Minibinder edits against a Bacillales transcription activator effector binding protein

The target is a transcription activator effector binding protein from Bacillales; the sequence here may be one domain of it. The binder is a 93-residue minibinder with three helices. Both the complexes and the binding outcomes on this page are computed from models, not measured.

Target sequence: MDFNIIERESFQVVGIKREFLCGAGDAGIPGVPEYWLESSKNGTFDQLFPLHNGEIPGLLGVTDNFNPVKNVVDYWIAVEHNGDVPSGLASIVFPASKWVVFEVRGPIPSAMINAWQQIYSGWFKVNGFEPAAKIAPIEAYFDPDLDSPNSLNQIWVAIK
Starting design: SLKNLKNFRNWIRLMNLMPLREVPITIRDAAEEGDDDEIEDLFDEILALIGEVVDIIESGDDDDDEIDDLMEEIQDLYEEMVEKYRELLEDDD

Backbone model:
Amino acid sequence: MDFNIIERESFQVVGIKREFLCGAGDAGIPGVPEYWLESSKNGTFDQLFPLHNGEIPGLLGVTDNFNPVKNVVDYWIAVEHNGDVPSGLASIVFPASKWVVFEVRGPIPSAMINAWQQIYSGWFKVNGFEPAAKIAPIEAYFDPDLDSPNSLNQIWVAIK
Amino acid sequence: SLKNLKNFRNWIRLMNLMPLREVPITIRDAAEEGDDDEIEDLFDEILALIGEVVDIIESGDDDDDEIDDLMEEIQDLYEEMVEKYRELLEDDD
Repeated sequence: MDFNIIERESFQVVGIKREFLCGAGDAGIPGVPEYWLESSKNGTFDQLFPLHNGEIPGLLGVTDNFNPVKNVVDYWIAVEHNGDVPSGLASIVFPASKWVVFEVRGPIPSAMINAWQQIYSGWFKVNGFEPAAKIAPIEAYFDPDLDSPNSLNQIWVAIK
Repeated sequence: SLKNLKNFRNWIRLMNLMPLREVPITIRDAAEEGDDDEIEDLFDEILALIGEVVDIIESGDDDDDEIDDLMEEIQDLYEEMVEKYRELLEDDD
């Protein structure tokens, strides 16, 4: 899987978030696909696209704030936006860090799942990197043709 | 864009599996520090079952019952992994 190492100063993402139960009834985080679908139809994308001004392309999926007692996470739909946070939106500030940027080619969601399986199956150990577990990974969706075998998107994982 | 209801249903199943990426990294980081092979074994089994779900969907097989059974098994293993993670947090000094 193609990758690049990038060192970044601190940056901000701005968007919406919602709390989800992890694994309630089905494996994973039920409701996230519906959240993307709602957001694509209710004007959220039209609000977020013009705010983009950073290096991470497209719309960003971020899972943050895992609570193991309640088994909940926050899921974000966001863009990189460095500047003032518009009223009604929330933000995450990412610290200065090194990042592995994975190039994910293929139809969504299968290509993203296959990419994560490679990453979780020892990719960091084999390549001599250590994930920064306190920094949330970022999925960047910037190819409008999600069903294409040539769709190109990214996974960003912070490393120590 | 979604092309038909079958593709959309399978897309939902796969996307429900995707957002757990932060949870597995956090749990595995704690297991490596605690030398907990049991959590790592559970996670490896979850990954294998996710691979089976992906293979069925990509093959074009319409075996919804098999996919649902695999999703339930993934859920059971996930709950066990999170419970063991909670035990690690309780043992922390």

In the starting model, helix 1 supplies most of the interface. Binder F8, W11, I12, L14 and M15 form a greasy stretch against target L37, P33, I108, P109, S110 and I113. Further along, binder R21 pairs its charge with target E139 and hydrogen-bonds to T63, while binder I25 rests on target Y120 and A133. Helix 2 adds F43 and L47 against target Y120, and V54 against I113. Helix 3 covers the loops: binder Y78 meets target C22 and N71, Y85 sits on F66 and P68, and R86 hydrogen-bonds to the backbone of P68. Each round below edits the incumbent, the best design so far.

1. Round 1 makes the edits M18L and R21Q, both on helix 1. Computed binding goes up by a large margin, and the edited design becomes the incumbent. M18 had only a marginal contact with target E139; L18 reaches M112 and I113 as well. R21 gives up its salt bridge with E139 and its hydrogen bond to T63, while Q21 keeps the backbone hydrogen bond to Y120 and touches I113. The likely gain is more nonpolar contact around M112 and I113, enough to outweigh a lost charge pair. The edits came together, so their shares are unknown.

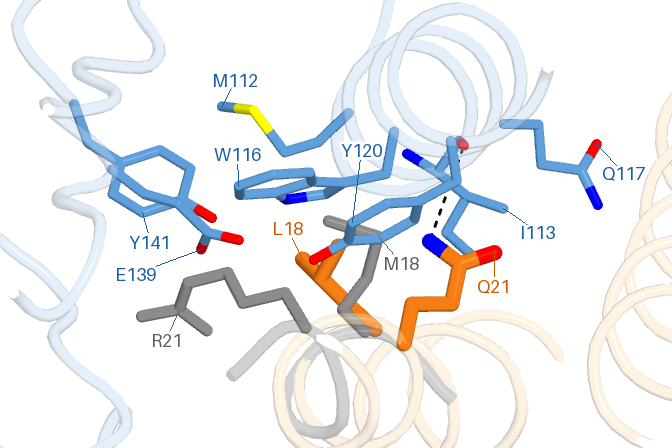
Binder edits M18L and R21Q near target M112, I113, W116, Y120 and E139, with the old side chains in gray, the new ones in orange and the target's residues in blue. Dashes in these pictures mark polar contacts in a single prediction; some don't hold up in repeat predictions, and the text doesn't count them.

2. Round 2 tries I25N on helix 1 with M71R on helix 3. The pair is predicted to be harmful, and the incumbent stays. I25 had nestled against target Y120, A133 and P137; N25 keeps only Y120. R71 trades M71's contact with target A27 for a salt bridge with D26. A plausible reading is that a polar side chain at 25 suits this mostly nonpolar patch poorly, and that the new salt bridge doesn't make up for it.

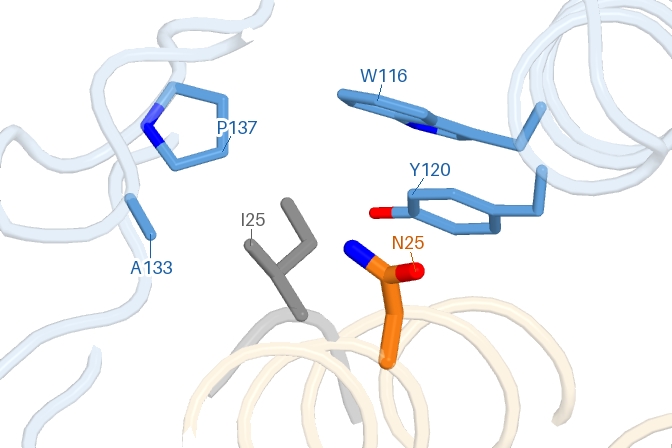
Binder edit I25N near target W116, Y120, A133 and P137.

3. Round 3 combines L17N on helix 1 with G51L on helix 2. The modelled interface deteriorates badly, so the incumbent is kept. L17 had covered target A27, whereas N17 only grazes G23. L51 does gain contact with Q117, but the whole binder shifts: F8 and W11 both leave L37, and W11 also leaves P33 for S110 and I113. Swapping a nonpolar side chain for a polar one at 17 may loosen this end, though the model can't separate that from the added bulk at 51.

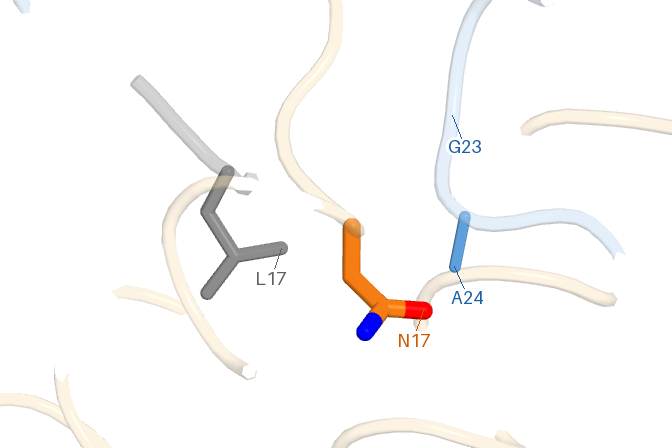
Binder edit L17N near target G23 and A24, with the old binder laid onto the new pose.

4. Round 4 brings R28N on helix 1 and F43Y on helix 2. This design ranks worse in the predictions and isn't carried forward. R28's side chain had hydrogen-bonded to the backbone of target Y120, and N28 has no lasting contact with the target. Y43 still stacks against Y120, much as F43 did. Nearby, I25 loses A133 and P137. Asparagine is much shorter than arginine, which probably explains the lost hydrogen bond; whether the added hydroxyl at 43 also costs something is unresolved.

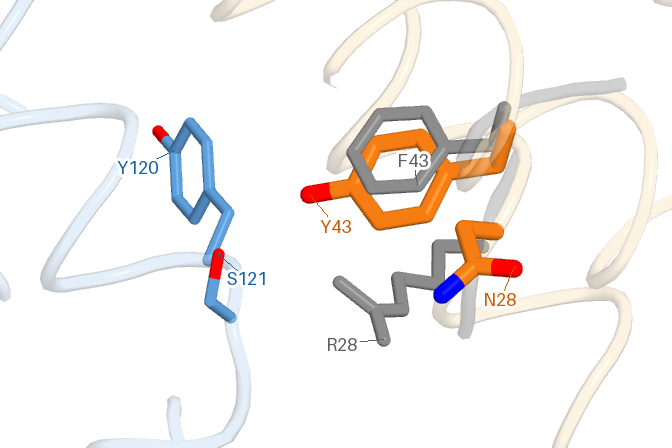
Binder edits R28N and F43Y near target Y120 and S121.

5. Round 5 pairs I12F on helix 1 with I50Y on helix 2. Computed binding goes down sharply, and the incumbent holds. Before the edits, I12 lay against target P33, and I50 made slight contact with I113 and Q117. Afterwards the model doesn't settle on a trustworthy placement, so there are no new contacts to compare. Both edits add an aromatic ring, and crowding is one possible cause, but the contacts can't confirm it or say which edit matters.

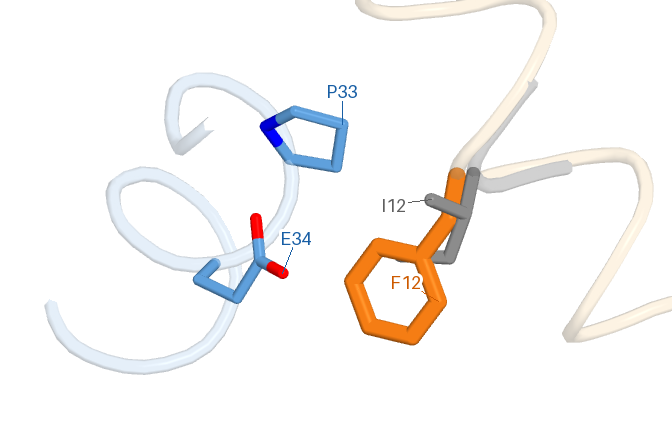
Binder edit I12F near target P33 and E34.

6. Round 6 edits L14A on helix 1 and Y85E on helix 3. The result is predicted to be very harmful, leaving the incumbent in place. L14 had filled space against target P109 and I113, and Y85 had covered F66 and P68. Again no reliable placement emerges. Alanine removes most of a nonpolar side chain, and glutamate puts a charge where an aromatic ring met nonpolar residues; either loss could plausibly weaken the complex, and the round doesn't tell them apart.

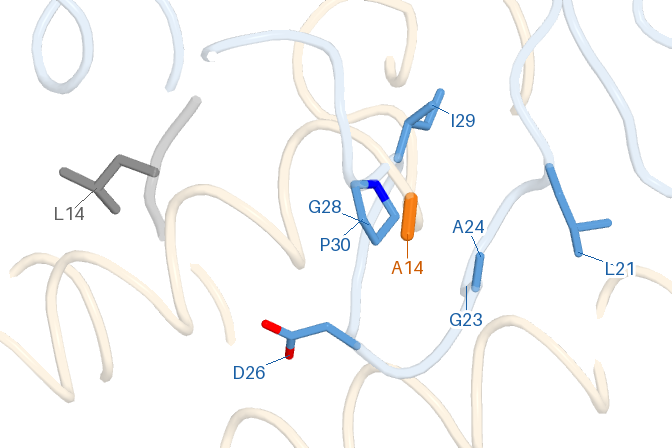
Binder edit L14A, the variant laid onto the earlier design's pose, with target residues including G23, A24, I29 and P30.

7. Round 7 tests R86E alone, on helix 3. The edited design ranks worse by prediction, so the incumbent remains. R86's side chain had hydrogen-bonded to the backbone of target P68 and lain along that residue. E86 makes only faint contact with P68 and V69, and neighbouring binder V82 loses F66. A new hydrogen bond from Q75 to the backbone of G23 doesn't rescue the score. Here the single edit carries the result: glutamate is shorter and reverses the charge, which likely costs the hydrogen bond.

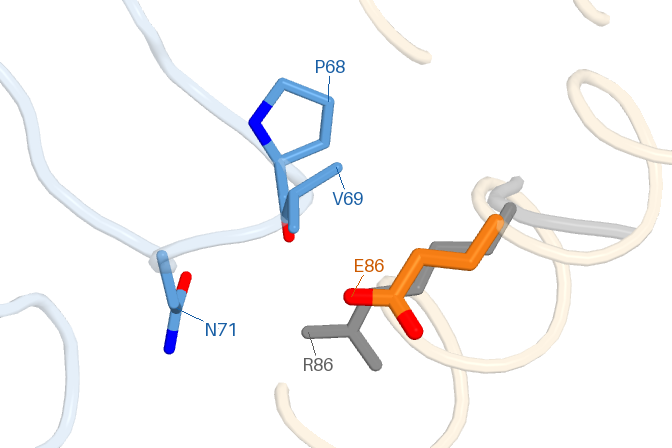
Binder edit R86E near target P68, V69 and N71.

8. Round 8 joins I25F on helix 1 with V82L on helix 3. The modelled interface improves, and this design becomes the incumbent. F25 keeps I25's contacts with target Y120, A133 and P137 and adds P131. L82 leaves F66 but reaches P68 and N71, while R86 gains a hydrogen bond to the backbone of V69. Larger nonpolar side chains probably cover more of the surface at both sites, but the credit can't be divided.

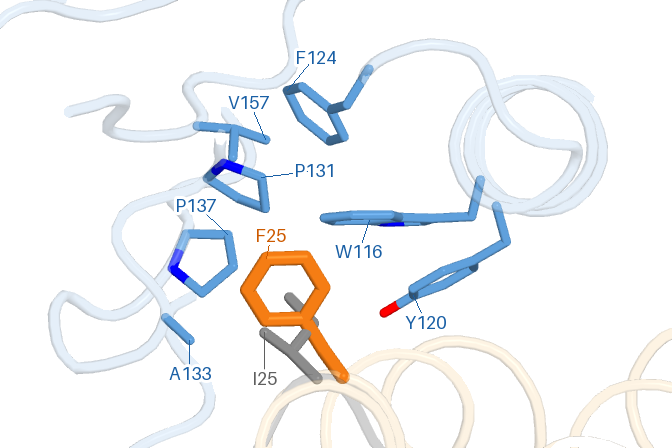
Binder edit I25F near target Y120, P131, A133 and P137.

9. Round 9 places Q21K and E22R side by side on helix 1. Together they are predicted to be harmful, and the incumbent stands. Q21 had touched I113 and hydrogen-bonded to Q117; K21 turns to W116 and Y120, keeping the backbone hydrogen bond to Y120. E22 had sat near the like charge of target E139, and R22 instead hydrogen-bonds to the backbone of A133. On paper R22 relieves a repulsion, so the contacts don't readily explain the drop.

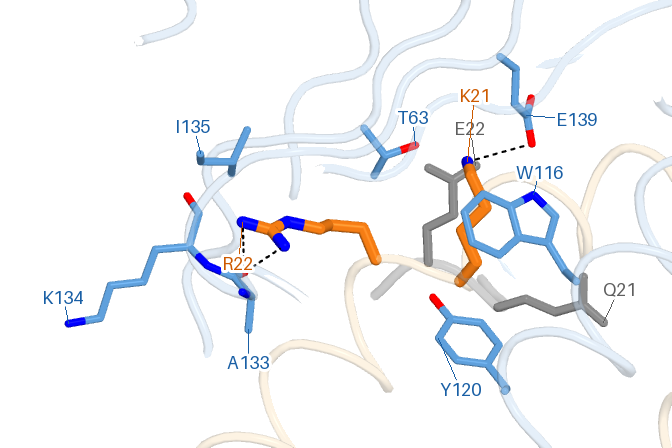
Binder edits Q21K and E22R near target T63, W116, Y120, A133 and E139.

10. Round 10 introduces M15W on helix 1 and Q75Y on helix 3. Computed binding goes down, and neither edit is kept. Yet W15 adds target W36, I108 and Y141 to M15's contacts with P33 and P109, and Y75 holds G23 and A27 while adding G25. The cost shows up elsewhere: binder P19 loses V32 and Y75, and I74 loses A27. Larger aromatic rings may win local contact by disturbing their neighbours.

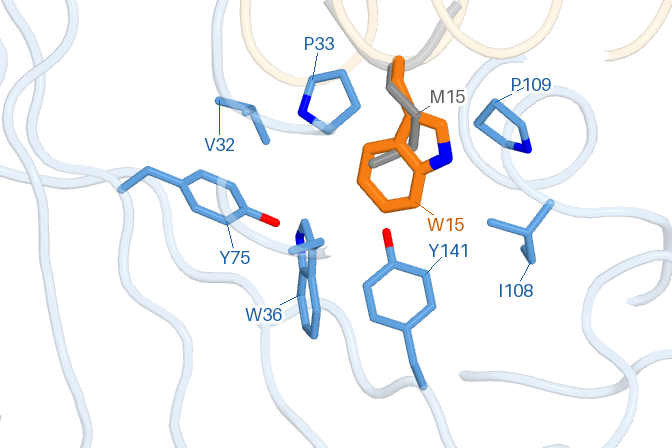
Binder edit M15W near target P33, W36, I108, P109 and Y141.

11. Round 11 has L20I on helix 1 and V54A on helix 2. This pair ranks worse in the model, and the incumbent carries on. I20 actually gains target C22 and I29 beside G28, while A54 keeps only a weak hold on I113 and S110. F8 and W11 also come away from L37, and W11 from P33. Alanine's smaller nonpolar surface could account for the loss at 54, but the effect of L20I alone is unknown.

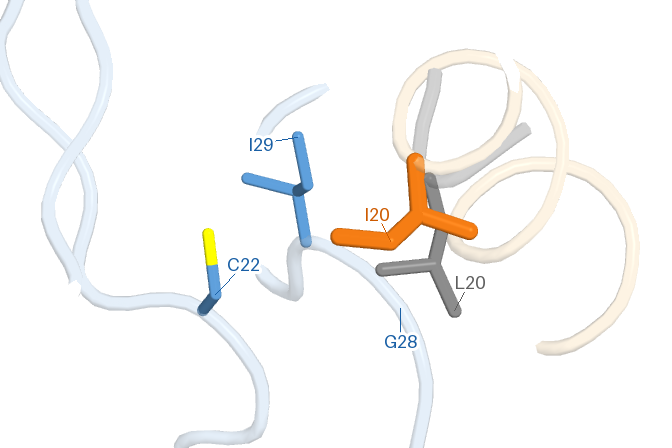
Binder edit L20I near target C22, G28 and I29.

12. Round 12 is P19V alone, on helix 1. It is predicted to be helpful, and V19 joins the incumbent. P19 had touched target I29, V32 and Y75; V19 keeps the last two. N16 loses its backbone hydrogen bond with I29 but meets G25, and L20 moves from G28 to G23 and A24. Proline fits poorly inside helices, so replacing it with another nonpolar residue may let helix 1 sit better.

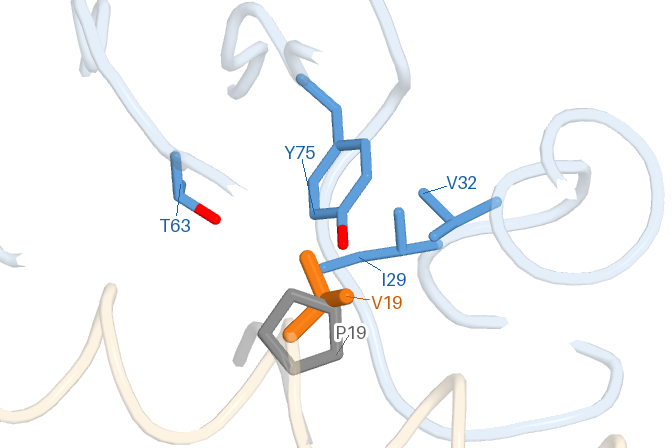
Binder edit P19V near target I29, V32, T63 and Y75.

13. Round 13 follows at the same position with V19I. The edit is predicted to be harmless: the ranking is about level, and the incumbent stays. I19 touches the same two target residues, V32 and Y75, as V19. The extra carbon brings no new partner, which fits the flat result.

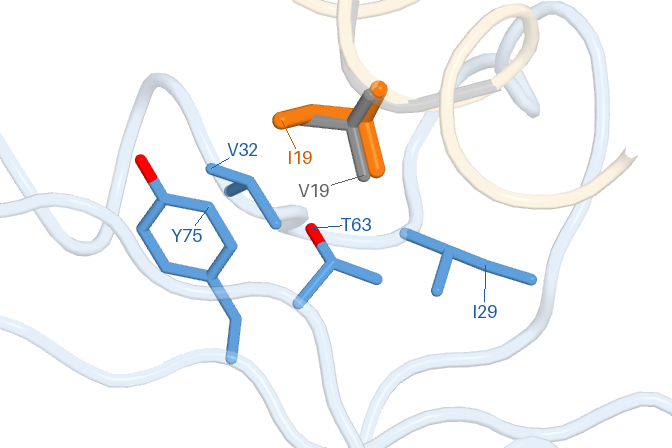
Binder edit V19I near target I29, V32, T63 and Y75.

14. Round 14 sets L47V on helix 2 beside M71K on helix 3. The modelled interface deteriorates by a wide margin, and the incumbent is retained. L47 had touched target Q117 and Y120 and made a backbone hydrogen bond to Q117; V47 keeps only the contact with Q117. K71 gains a salt bridge with D26 but swaps A24 for A27, and L20 loses G23 and A24. Valine's smaller side chain may explain the lost reach to Y120, though the two edits remain entangled.

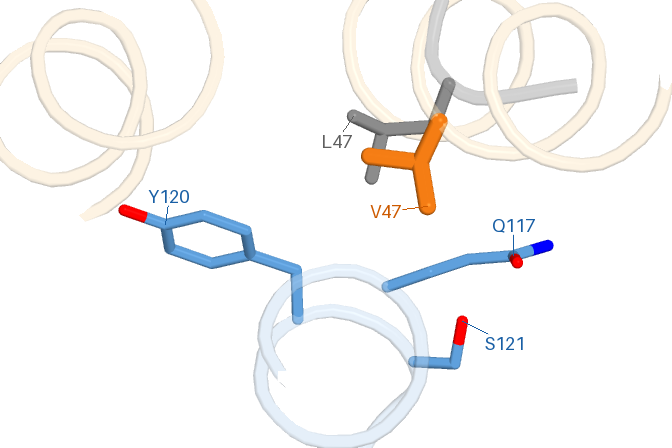
Binder edit L47V near target Q117, Y120 and S121.

15. Round 15 changes I12V and L20A, both on helix 1. Computed binding goes down steeply, and the incumbent is unchanged. V12 still meets target P33. A20 gives up G23 and A24 for C22 and V73, while F8 leaves L37, W11 leaves P33 and L14 leaves P109. Trimming nonpolar bulk at two sites on one helix plausibly weakens its grip, but the model doesn't show which cut matters more.

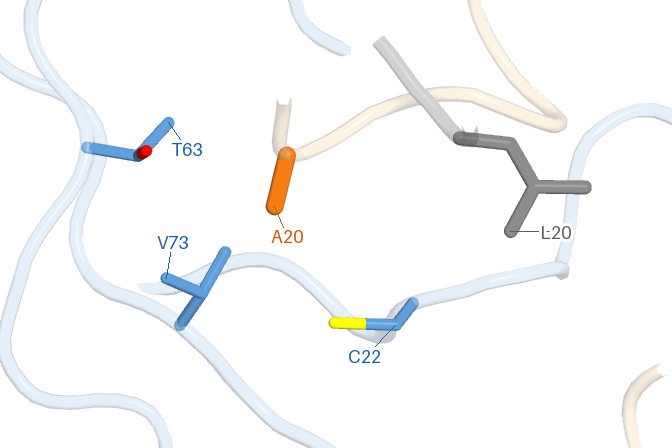
Binder edit L20A near target C22, T63 and V73, with the old binder laid onto the new pose.

The overall best is the design from round 12, predicted to bind far better than the start. It carries M18L, P19V, R21Q, I25F and V82L.

Final design: SLKNLKNFRNWIRLMNLLVLQEVPFTIRDAAEEGDDDEIEDLFDEILALIGEVVDIIESGDDDDDEIDDLMEEIQDLYEEMLEKYRELLEDDD

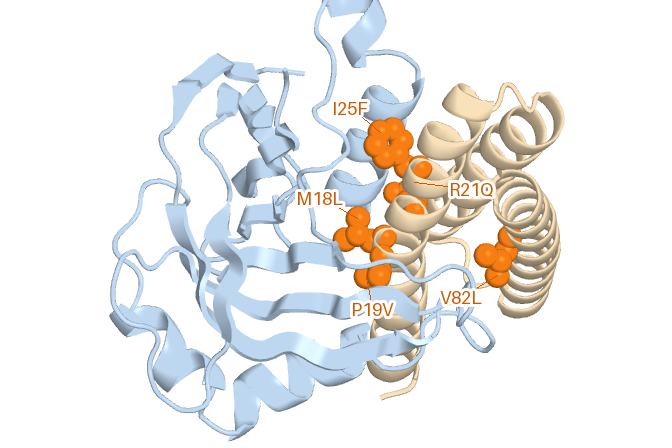
The whole final complex, with the target in pale blue, the binder in pale orange and the side chains that differ from the start as orange spheres.

What this target wants from a binder, as far as the predictions go, is a nonpolar helix 1. Binder F8, W11, I12, L14 and M15 face target L37, P33, P109 and I113, and the predictions favor keeping them; rounds that altered 12, 14 or 15 all scored lower, each with a second edit. Position 18 favors leucine, against M112 and I113. Position 19 is the clearest lesson: valine beats proline, and isoleucine matches valine, so a branched nonpolar residue suits V32 and Y75. Leucine is the safer choice at 17 and 20.

Position 25 appears to want a large nonpolar side chain against Y120, with phenylalanine in the best design and asparagine in a losing pair. Glutamine at 21 is favored over arginine or lysine, though only in paired edits. On helix 2, the predictions favor keeping F43, L47 and V54. On helix 3, keep Y85 over F66 and P68, and R86 for its hydrogen bonds to the loop backbone; its loss to glutamate was tested alone. Leucine at 82 came in with a winning pair.

Avoid polar or charged replacements in the nonpolar patches, and avoid trimming leucines to smaller residues. Be wary of extra aromatic bulk, which came with losses at 12 and 15 but a gain at 25. Nor should a new salt bridge be trusted by itself: arginine and lysine at 71 both reached D26, and both rounds lost.